# Design review: a minibinder for a Thermoflavifilum UPF0102 protein

Target, UPF0102 protein SAMN05660895_0294 (possibly one domain of it): MAVHHQTGKEGEMLARQYLEKLGFEILHQNWRDEHREIDIIARKDKLLVFVEVKTRRGYRGGWPEYAIHAKKEADLLTAAQHYLEENPFEGEVRFDVIAIVFDARQQPHVHHIPDALQ

Starting minibinder, 87 residues: MTVEELKKKAEERIKEEGFSEKLIKLISAVGEVQFKDLEELEKEAEETGSEEAEKELQEAIEDAAEDLEDDVEYAIILQEQRKKFNQ

In silico complex, binder last:
């Protein structure tokens, strides 16, 4: 299993836990359609939030990690529109970013930007 | 390149794009975590004089410079989606 995939999975788990501590119900993780992906879809009362998780990895621990990448395009708006066509929601819709940065001691730092498209 | 030179480059790069306050805060907060790690590596390299520590520092600086450009590119994409969302 590639280190890149393991770091991203860990970041998404931390983002989920962060949202749950704020009182959100997690409706989906890694929601996928043909060509679209949303990292987390969560709800709190009449607020539905589409969340993109961006994880920064640490390099400490021997050999430096290469940034493999896949540079992900942020296509959250299009994916959310598709989700809403199949899952209508009567309430407020919001788009958030959660950035997770692992420091050299492997400690995560969580940065939440609510309403990132505003 | 030194850690201080990278920090200045990051500040200039962010200013060039004219990002919103939210995006500036995001990039800066993420960067502060990395810069703190780099400062610790820089101190270790200075204290030991070790070739291994200096190599580790330079690799970390290169990684951080790449991360900065990735963060800026992501923020540009978000700004483009913000324009579509608010139209």
């Amino acid at each position: 299993m590639a280190v890149h995939h393991q770091t991203g999975k860990e970041g998404e788990m931390l983002a989920r836990q962060y949202l749950e501590k704020l009182g959100f119900e997690i409706l989906h993780q890694n929601w996928r359609d043909e060509h679209r992906e949303i990292d987390i879809i969560a709800r709190k009362d009449k607020l539905l939030v589409f969340v993109e998780v961006k994880t920064r990895r640490g390099y400490r621990g021997g050999w430096p990690e290469y940034a493999i990448h896949a540079k992900k395009e942020a296509d959250l708006l299009t994916a959310a529109q598709h989700y809403l066509e199949e899952n209508p929601f009567e309430g407020e819709v919001r788009f958030d970013v959660i950035a997770i940065v692992f420091d050299a001691r492997q400690q995560p730092h969580v940065h939440h930007i609510p309403d990132a498209l505003q | 390149m030194t850690v201080e030179e990278l920090k200045k480059k990051a500040e200039e790069r962010i200013k060039e794009e004219g990002f919103s306050e939210k995006l500036i805060k995001l990039i800066s907060a993420v960067g502060e975590v990395q810069f703190k790690d780099l400062e610790e590596l820089e101190k270790e390299a200075e204290e030991t004089g070790s070739e291994e520590a200096e190599k580790e520092l330079q690799e970390a600086i290169e990684d951080a410079a790449e991360d900065l450009e990735d963060d800026v590119e992501y923020a540009i994409i978000l700004q483009e989606q913000r324009k579509k969302f608010n139209q």

All structures and binding outcomes here were computed, and none was measured in an assay.

The binder laid its second and third helices across the target's strands and neighbouring loops. Helix 2 covered target V101, H109, H111 and I113. Helix 3 ran from target Y59, past R56, E52 and K54, to a hydrophobic patch of L77, F95 and L117. Each candidate was made from the best design so far, called the reference, and compared with it.

## 1. D63E

D63E left the ranking about where it was. On helix 3, the aspartate had only brushed target Y59, and the longer glutamate brushed target G58, R60 and Y66 instead. Binder I77 and Q81 lost contact with target A74. The extra reach found no firm partner, and the starting design remained the reference.

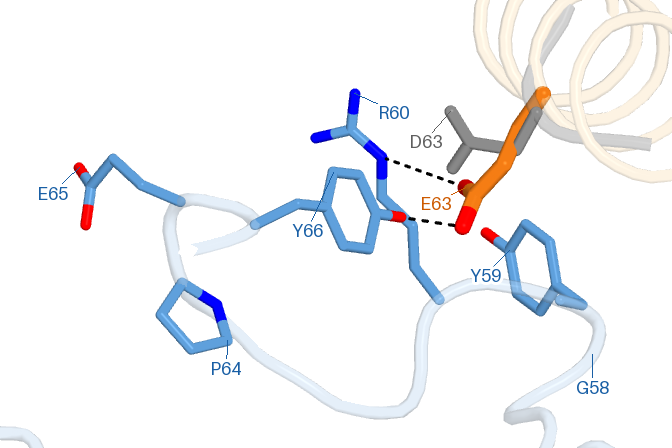
D63E near target G58, Y59, R60 and Y66, with the old side chain gray, the new one orange and target residues blue. The close-ups each come from a single predicted structure, whose polar contacts are dashed; the text follows the consensus of the predictions, so the two can differ.

## 2. V33P + Y74Q + K84E

V33P + Y74Q + K84E was a far poorer predicted binder and was dropped. The model could not place it reliably. Binder V33 had rested on target V101, D103 and H109, while Y74 had hydrogen-bonded to target E52 and lain against K54 and V97. Binder K84 had been marginal. Proline probably disrupted helix 2, and glutamine lacks tyrosine's broad ring, but these effects were not separated.

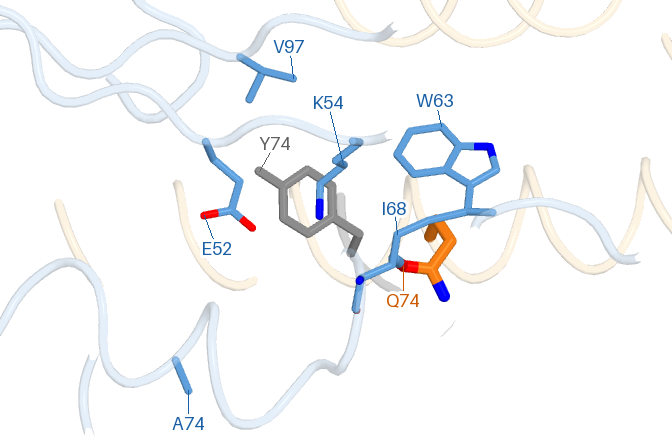
Y74Q with target E52, K54 and V97.

## 3. D70E

D70E was predicted to be tolerated, with no clear gain. The helix 3 aspartate had no consistent partner, whereas glutamate reached a salt bridge with target R56. Binder D71 already paired with that arginine, so a second acid may have added little. The reference stood.

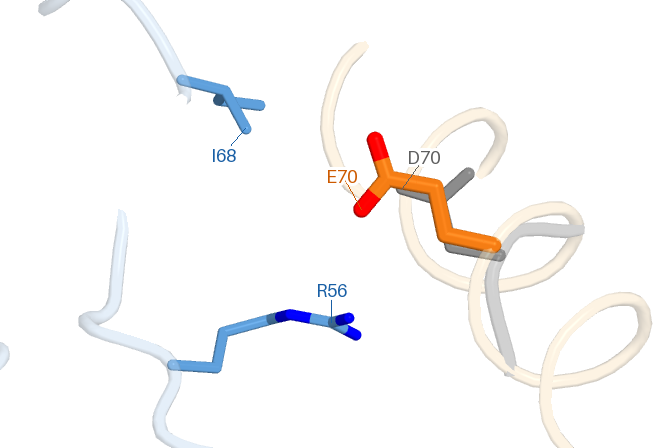
D70E with target R56 and I68.

## 4. F85R

With F85R, the modelled interaction got stronger. Near the end of helix 3, phenylalanine had sat against target L77, F95 and L117. Arginine kept L77 and F95 and added a salt bridge to target D115, while binder Q81 moved from target A74 to L117. Arginine's hydrocarbon stem and charged tip plausibly suited a greasy patch with an acid at its edge. This became the reference.

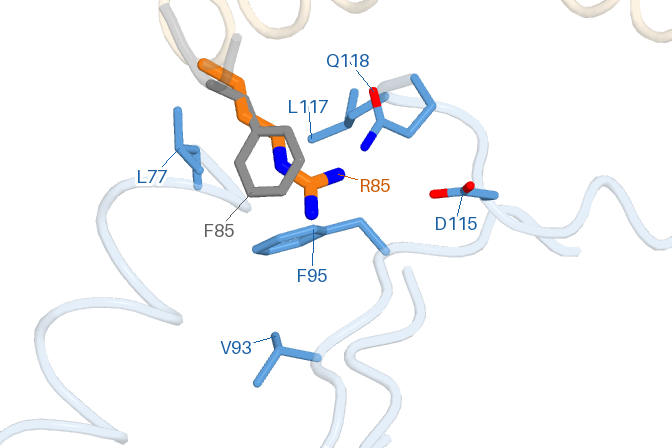
F85R among target L77, F95, D115 and L117.

## 5. K22R + V33Y + N86R

The combination K22R + V33Y + N86R ranked lower and was set aside. Binder R22 kept the hydrogen bond to the target P114 backbone, traded the one to D115 for packing, and bonded to Q118. Binder Y33 retained valine's partners and added a hydrogen bond to target H109, while position 86 stayed peripheral.

Nearby, binder D37 lost target D103 and binder E40 lost its salt bridge to target R105. The bulky tyrosine may have displaced that stretch of helix 2, though it was not tested alone.

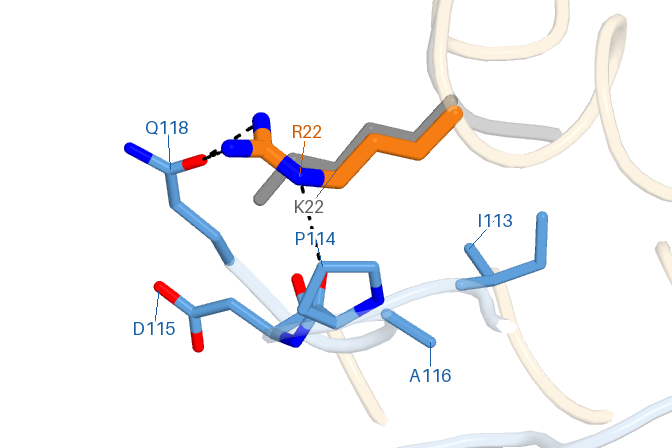
K22R beside target P114, D115 and Q118.

## 6. A29M + A60W + R85Q

A29M + A60W + R85Q was less likely to bind, by the model, and was not kept. Binder M29 touched target H111, as alanine had. Binder W60 extended from target Y59 onto R60, and binder E56 lost its salt bridge to that arginine. Binder Q85 held target L77 but lost F95 and the D115 salt bridge. Thinner coverage of the patch was one possible cause, which could not be separated from the added bulk at 29 and 60.

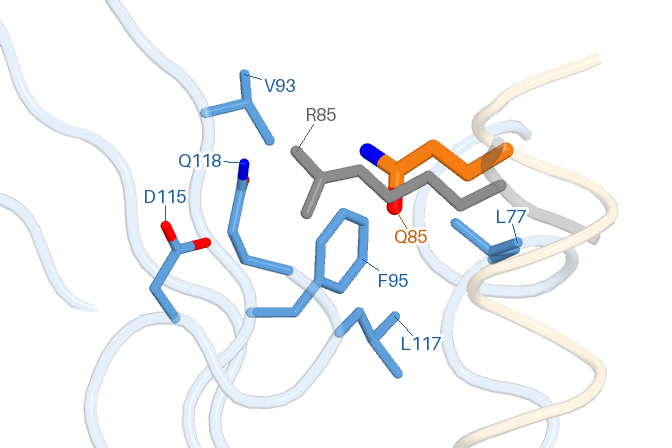
R85Q with target L77, F95 and D115.

## 7. E56D

E56D was predicted to be advantageous and became the reference. The helix 3 glutamate had hydrogen-bonded to target Y59 and paired with R60, whereas the shorter aspartate made no lasting contact. Target R60 now lay against binder D63 and formed a salt bridge with binder D67. Binder Q34 gained target G58, and binder L26 lost target V97. Releasing the target loop may have let it settle further along the helix, since the direct contacts alone did not explain the gain.

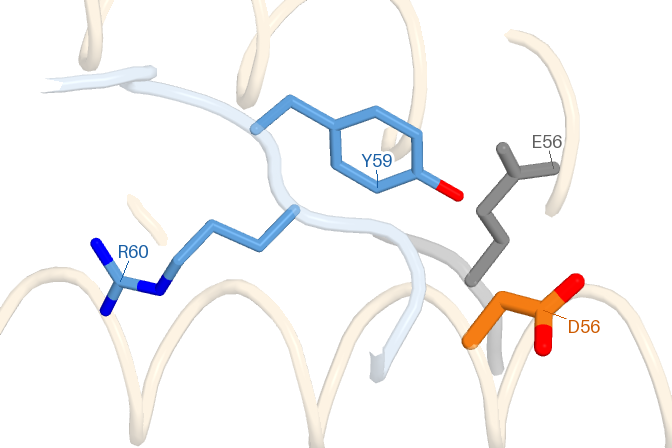
E56D near target Y59 and R60.

## 8. V30M + D63E + D70E

V30M + D63E + D70E gave a better predicted binder, and all three replacements were carried forward. On helix 2, valine had touched target V101, and the longer methionine covered both A99 and V101. Binder E63 stayed against target R60 and hydrogen-bonded to the backbones of R60 and G62. Position 70 only grazed target H69, before and after.

Elsewhere, binder K25 gained target I113, binder L26 regained target V97 as Y74 lost it, and binder Q81 bonded to the target A74 backbone. Both acidic replacements had been neutral alone, which hinted at methionine's hydrophobic reach. However, those tests preceded E56D and the changed contacts of the loop, so the credit remained open.

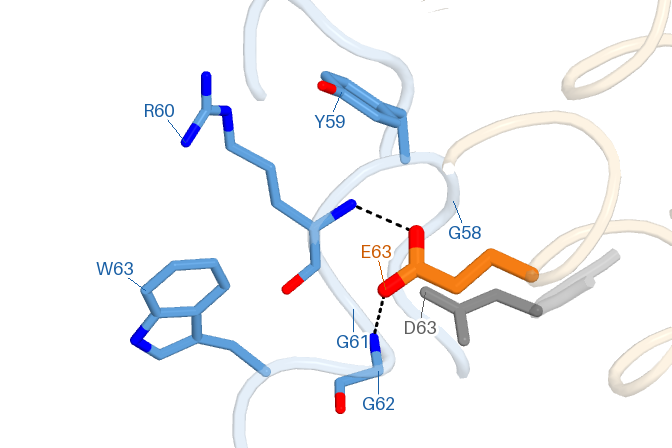
D63E beside target R60, G61 and G62.

## 9. K55E + Q81I + R85K

K55E + Q81I + R85K ranked level with the reference, which was retained. Binder position 55 had no regular partner in either form. Binder Q81 had hydrogen-bonded to the backbones of target A74, L76 and L77, and isoleucine offered only packing, against target E73, A74 and L77. Binder K85 lacked the salt bridge to target D115 but covered L77, F95 and L117.

Binder K22 and Q34 gained packing, while E63 and Y74 lost hydrogen bonds to target R60 and E52, respectively. Gains and losses apparently balanced, and the D115 salt bridge was dispensable in this combination.

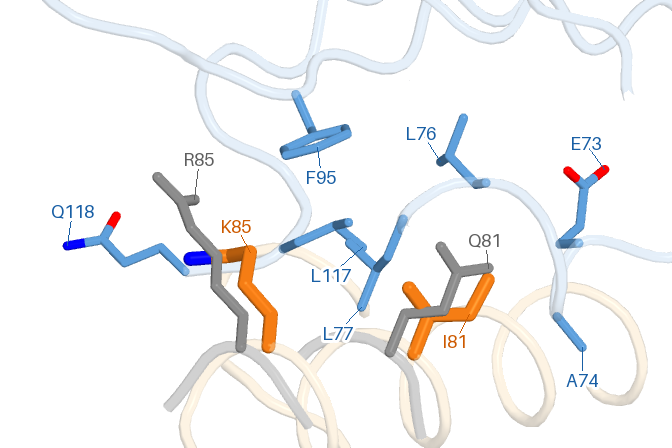
Q81I + R85K with target E73, A74, L77, F95 and L117.

## 10. A29P + L41P + Q81E

A29P + L41P + Q81E was predicted to be severely damaging and was discarded. No dependable complex emerged. Binder A29 had rested on target H111, and L41 had only skimmed target Y59. Both lay in helix 2, where prolines would interrupt backbone hydrogen bonding. Glutamate at binder 81 also lacked the amide that could donate hydrogen bonds to the target backbone. Any of these could have contributed.

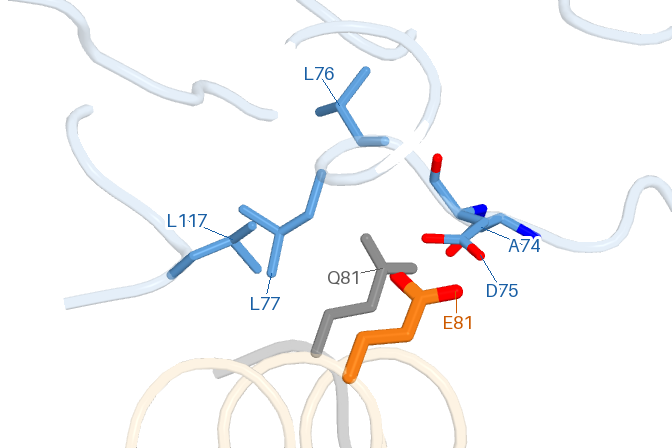
Q81E, laid onto the earlier design's pose, with target A74, D75, L76, L77 and L117.

## 11. E40A + R82P + K84L

The modelled interaction weakened with E40A + R82P + K84L, so the reference held. Alanine removed binder E40's salt bridge to target R105. Binder R82 had lain against target L117 and Q118 and bonded to the Q118 backbone, whereas proline hardly met the target. Binder L84 left target L77 for F50, A80, Q81, V93 and R94.

The whole pose shifted, separating binder K22 from target I113 and binder M30 from target V101. The new hydrophobic contacts apparently did not compensate for these losses.

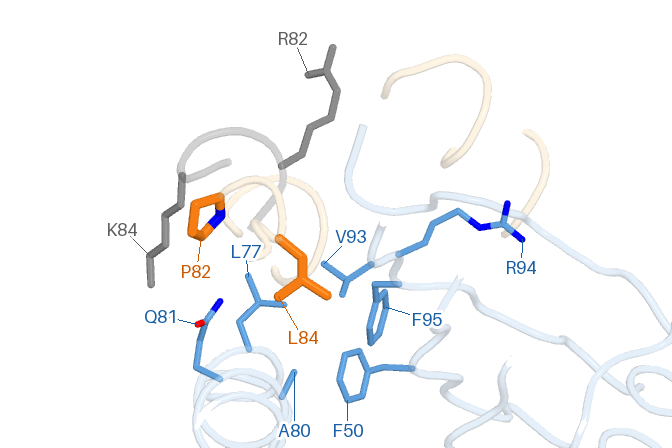
K84L + R82P, with the old binder laid onto the new pose, near target F50, L77, A80, V93 and R94.

## 12. A29G

A29G made no appreciable difference to predicted binding and was not adopted. Alanine's methyl group had touched target H111, and glycine hydrogen-bonded to it through the binder backbone instead. That bond may have offset the lost packing and glycine's lower preference for helices.

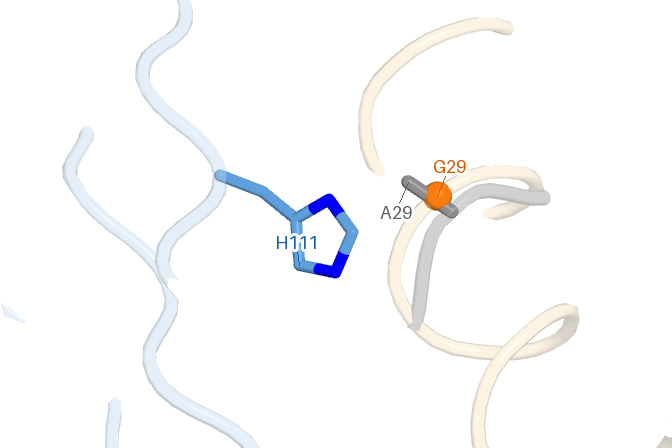
A29G beside target H111.

## 13. Q81I

On its own, Q81I was a poorer predicted binder and was rejected. Isoleucine touched target L77 and L117 but could not reproduce glutamine's hydrogen bonds to the backbones of target A74, L76 and L77. Binder E63 and Y74 again lost their bonds to target R60 and E52.

Exposed backbone at this site seemed to favor a polar partner. The level result of candidate 9 suggested that K55E, R85K or both had made up for the same replacement there.

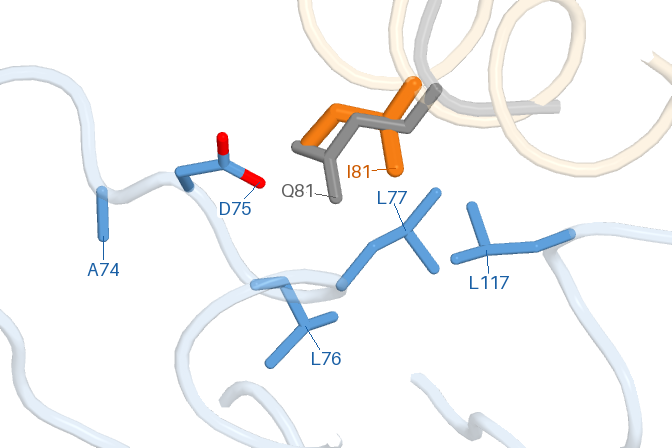
Q81I with target A74, L76, L77 and L117.

## 14. Q34L + D67Y + R82F

Q34L + D67Y + R82F ranked far lower and went no further. Binder L34 touched target R56 but lacked glutamine's hydrogen bond to it. Binder Y67 also stayed against R56 and bonded to the backbones of target Y66 and A67, at the cost of a negative charge near the arginine. Binder F82 kept target L117 and Q118 without the backbone hydrogen bond.

Binder M30 left target A99 and V101 for R56. Poorer polar matching and lost packing on the strand plausibly outweighed the new bonds, though no single replacement could be blamed.

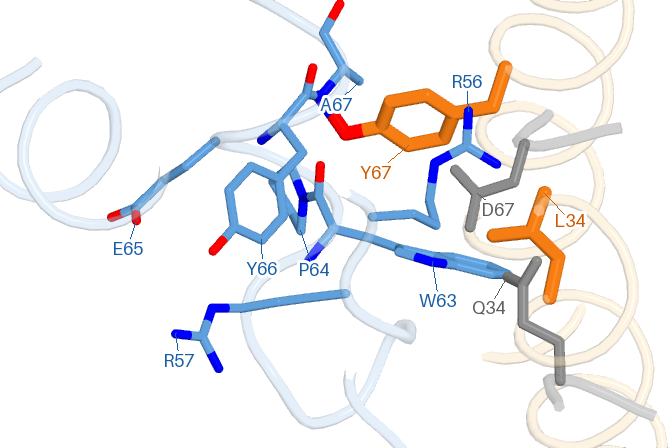
D67Y + Q34L around target R56, Y66 and A67.

## 15. K22R + D71Q + R82Y

By the model, K22R + D71Q + R82Y was much less likely to bind, and it was abandoned. Its placement was too uncertain to assign contacts. Binder K22 had held target I113 and P114, D71 had formed a salt bridge with target R56, and R82 had bonded to the target Q118 backbone. Neutralizing D71 and exchanging R82 for an aromatic may have loosened separate anchors at once. K22R had appeared in another lower-ranked candidate, but never alone.

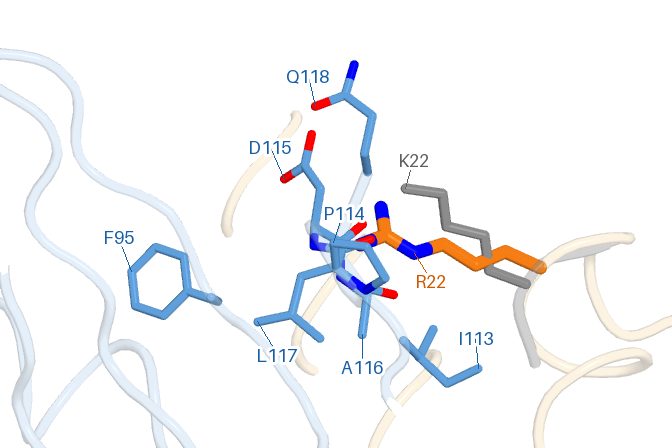
K22R, laid onto the earlier design's pose, near target I113, P114 and D115.

## 16. L23M + L26K + E63D

Predicted binding fell sharply with L23M + L26K + E63D, leaving the reference in place. No credible docking was found. Binder L23 had only grazed target A116, L26 had covered target V97 and I113, and E63 had bonded to the backbones of target R60 and G62. Aspartate at 63 had served in earlier references, so a charged lysine on the hydrophobic strands was the likelier cause, although it was not isolated.

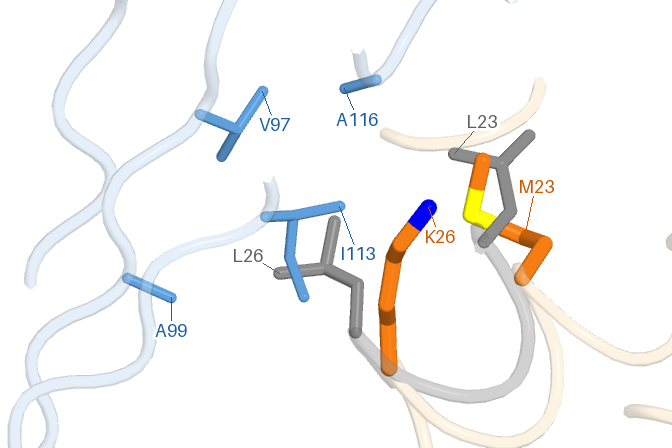
L26K + L23M, laid onto the earlier design's pose, with target V97, A99, I113 and A116.

## 17. E21P

The model judged E21P tolerated, with essentially the same rank, and it was not taken forward. Neither residue engaged the target consistently. Position 21 lay at the start of helix 2, where proline is usually easier to accommodate than in later turns.

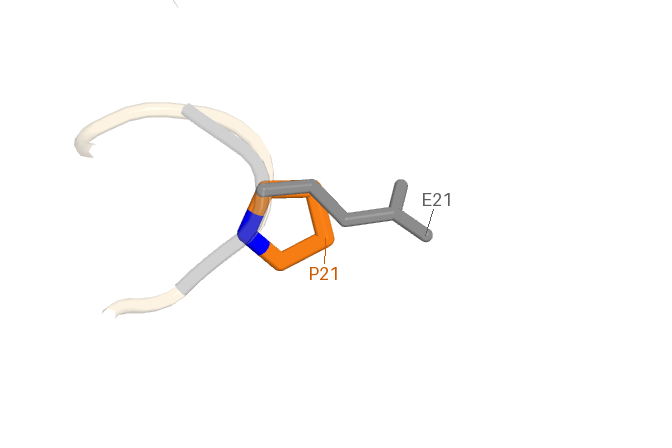
E21P, with no target residue close enough to be drawn.

## The final design and what the target favors

The best design was candidate 8, carrying V30M + E56D + D63E + D70E + F85R. It ranked far higher than the start, and its interface was predicted with confidence.

Final sequence: MTVEELKKKAEERIKEEGFSEKLIKLISAMGEVQFKDLEELEKEAEETGSEEAEKDLQEAIEEAAEDLEEDVEYAIILQEQRKKRNQ

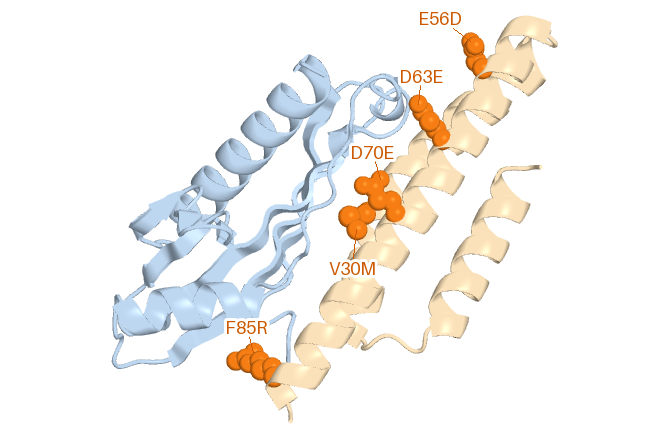
The final complex, with the target pale blue, the binder pale orange and side chains that differ from the start as orange spheres.

The predictions favored a hydrophobic face on helix 2, with binder L26, M30 and V33 covering target V97, A99, V101 and I113. Alanine or glycine sufficed at binder 29, opposite target H111. Polar residues flanked this face, with binder K22 bonding to target P114, D37 to target A104 and E40 to target R105.

Around target R56 and R60, the favored designs offered polar and acidic partners: binder Q34, E63, D67 and D71. At binder 56, the shorter aspartate was preferred to glutamate. Further along helix 3, binder Y74 supplied a ring and a hydroxyl for target K54 and E52, and L78 covered target V97 and L117. The far end favored glutamine at binder 81 for the target backbone at A74, L76 and L77, and a long basic side chain at 85 over target L77 and F95. Binder R82 held the target's C-terminus.

The predictions argued against prolines beyond the start of either interface helix, charge at binder 26, and stripping polar groups from 34, 67, 71, 81 or 82. Of these cautions, only the one at 81 rested on a single replacement, and the others were inferred from combinations.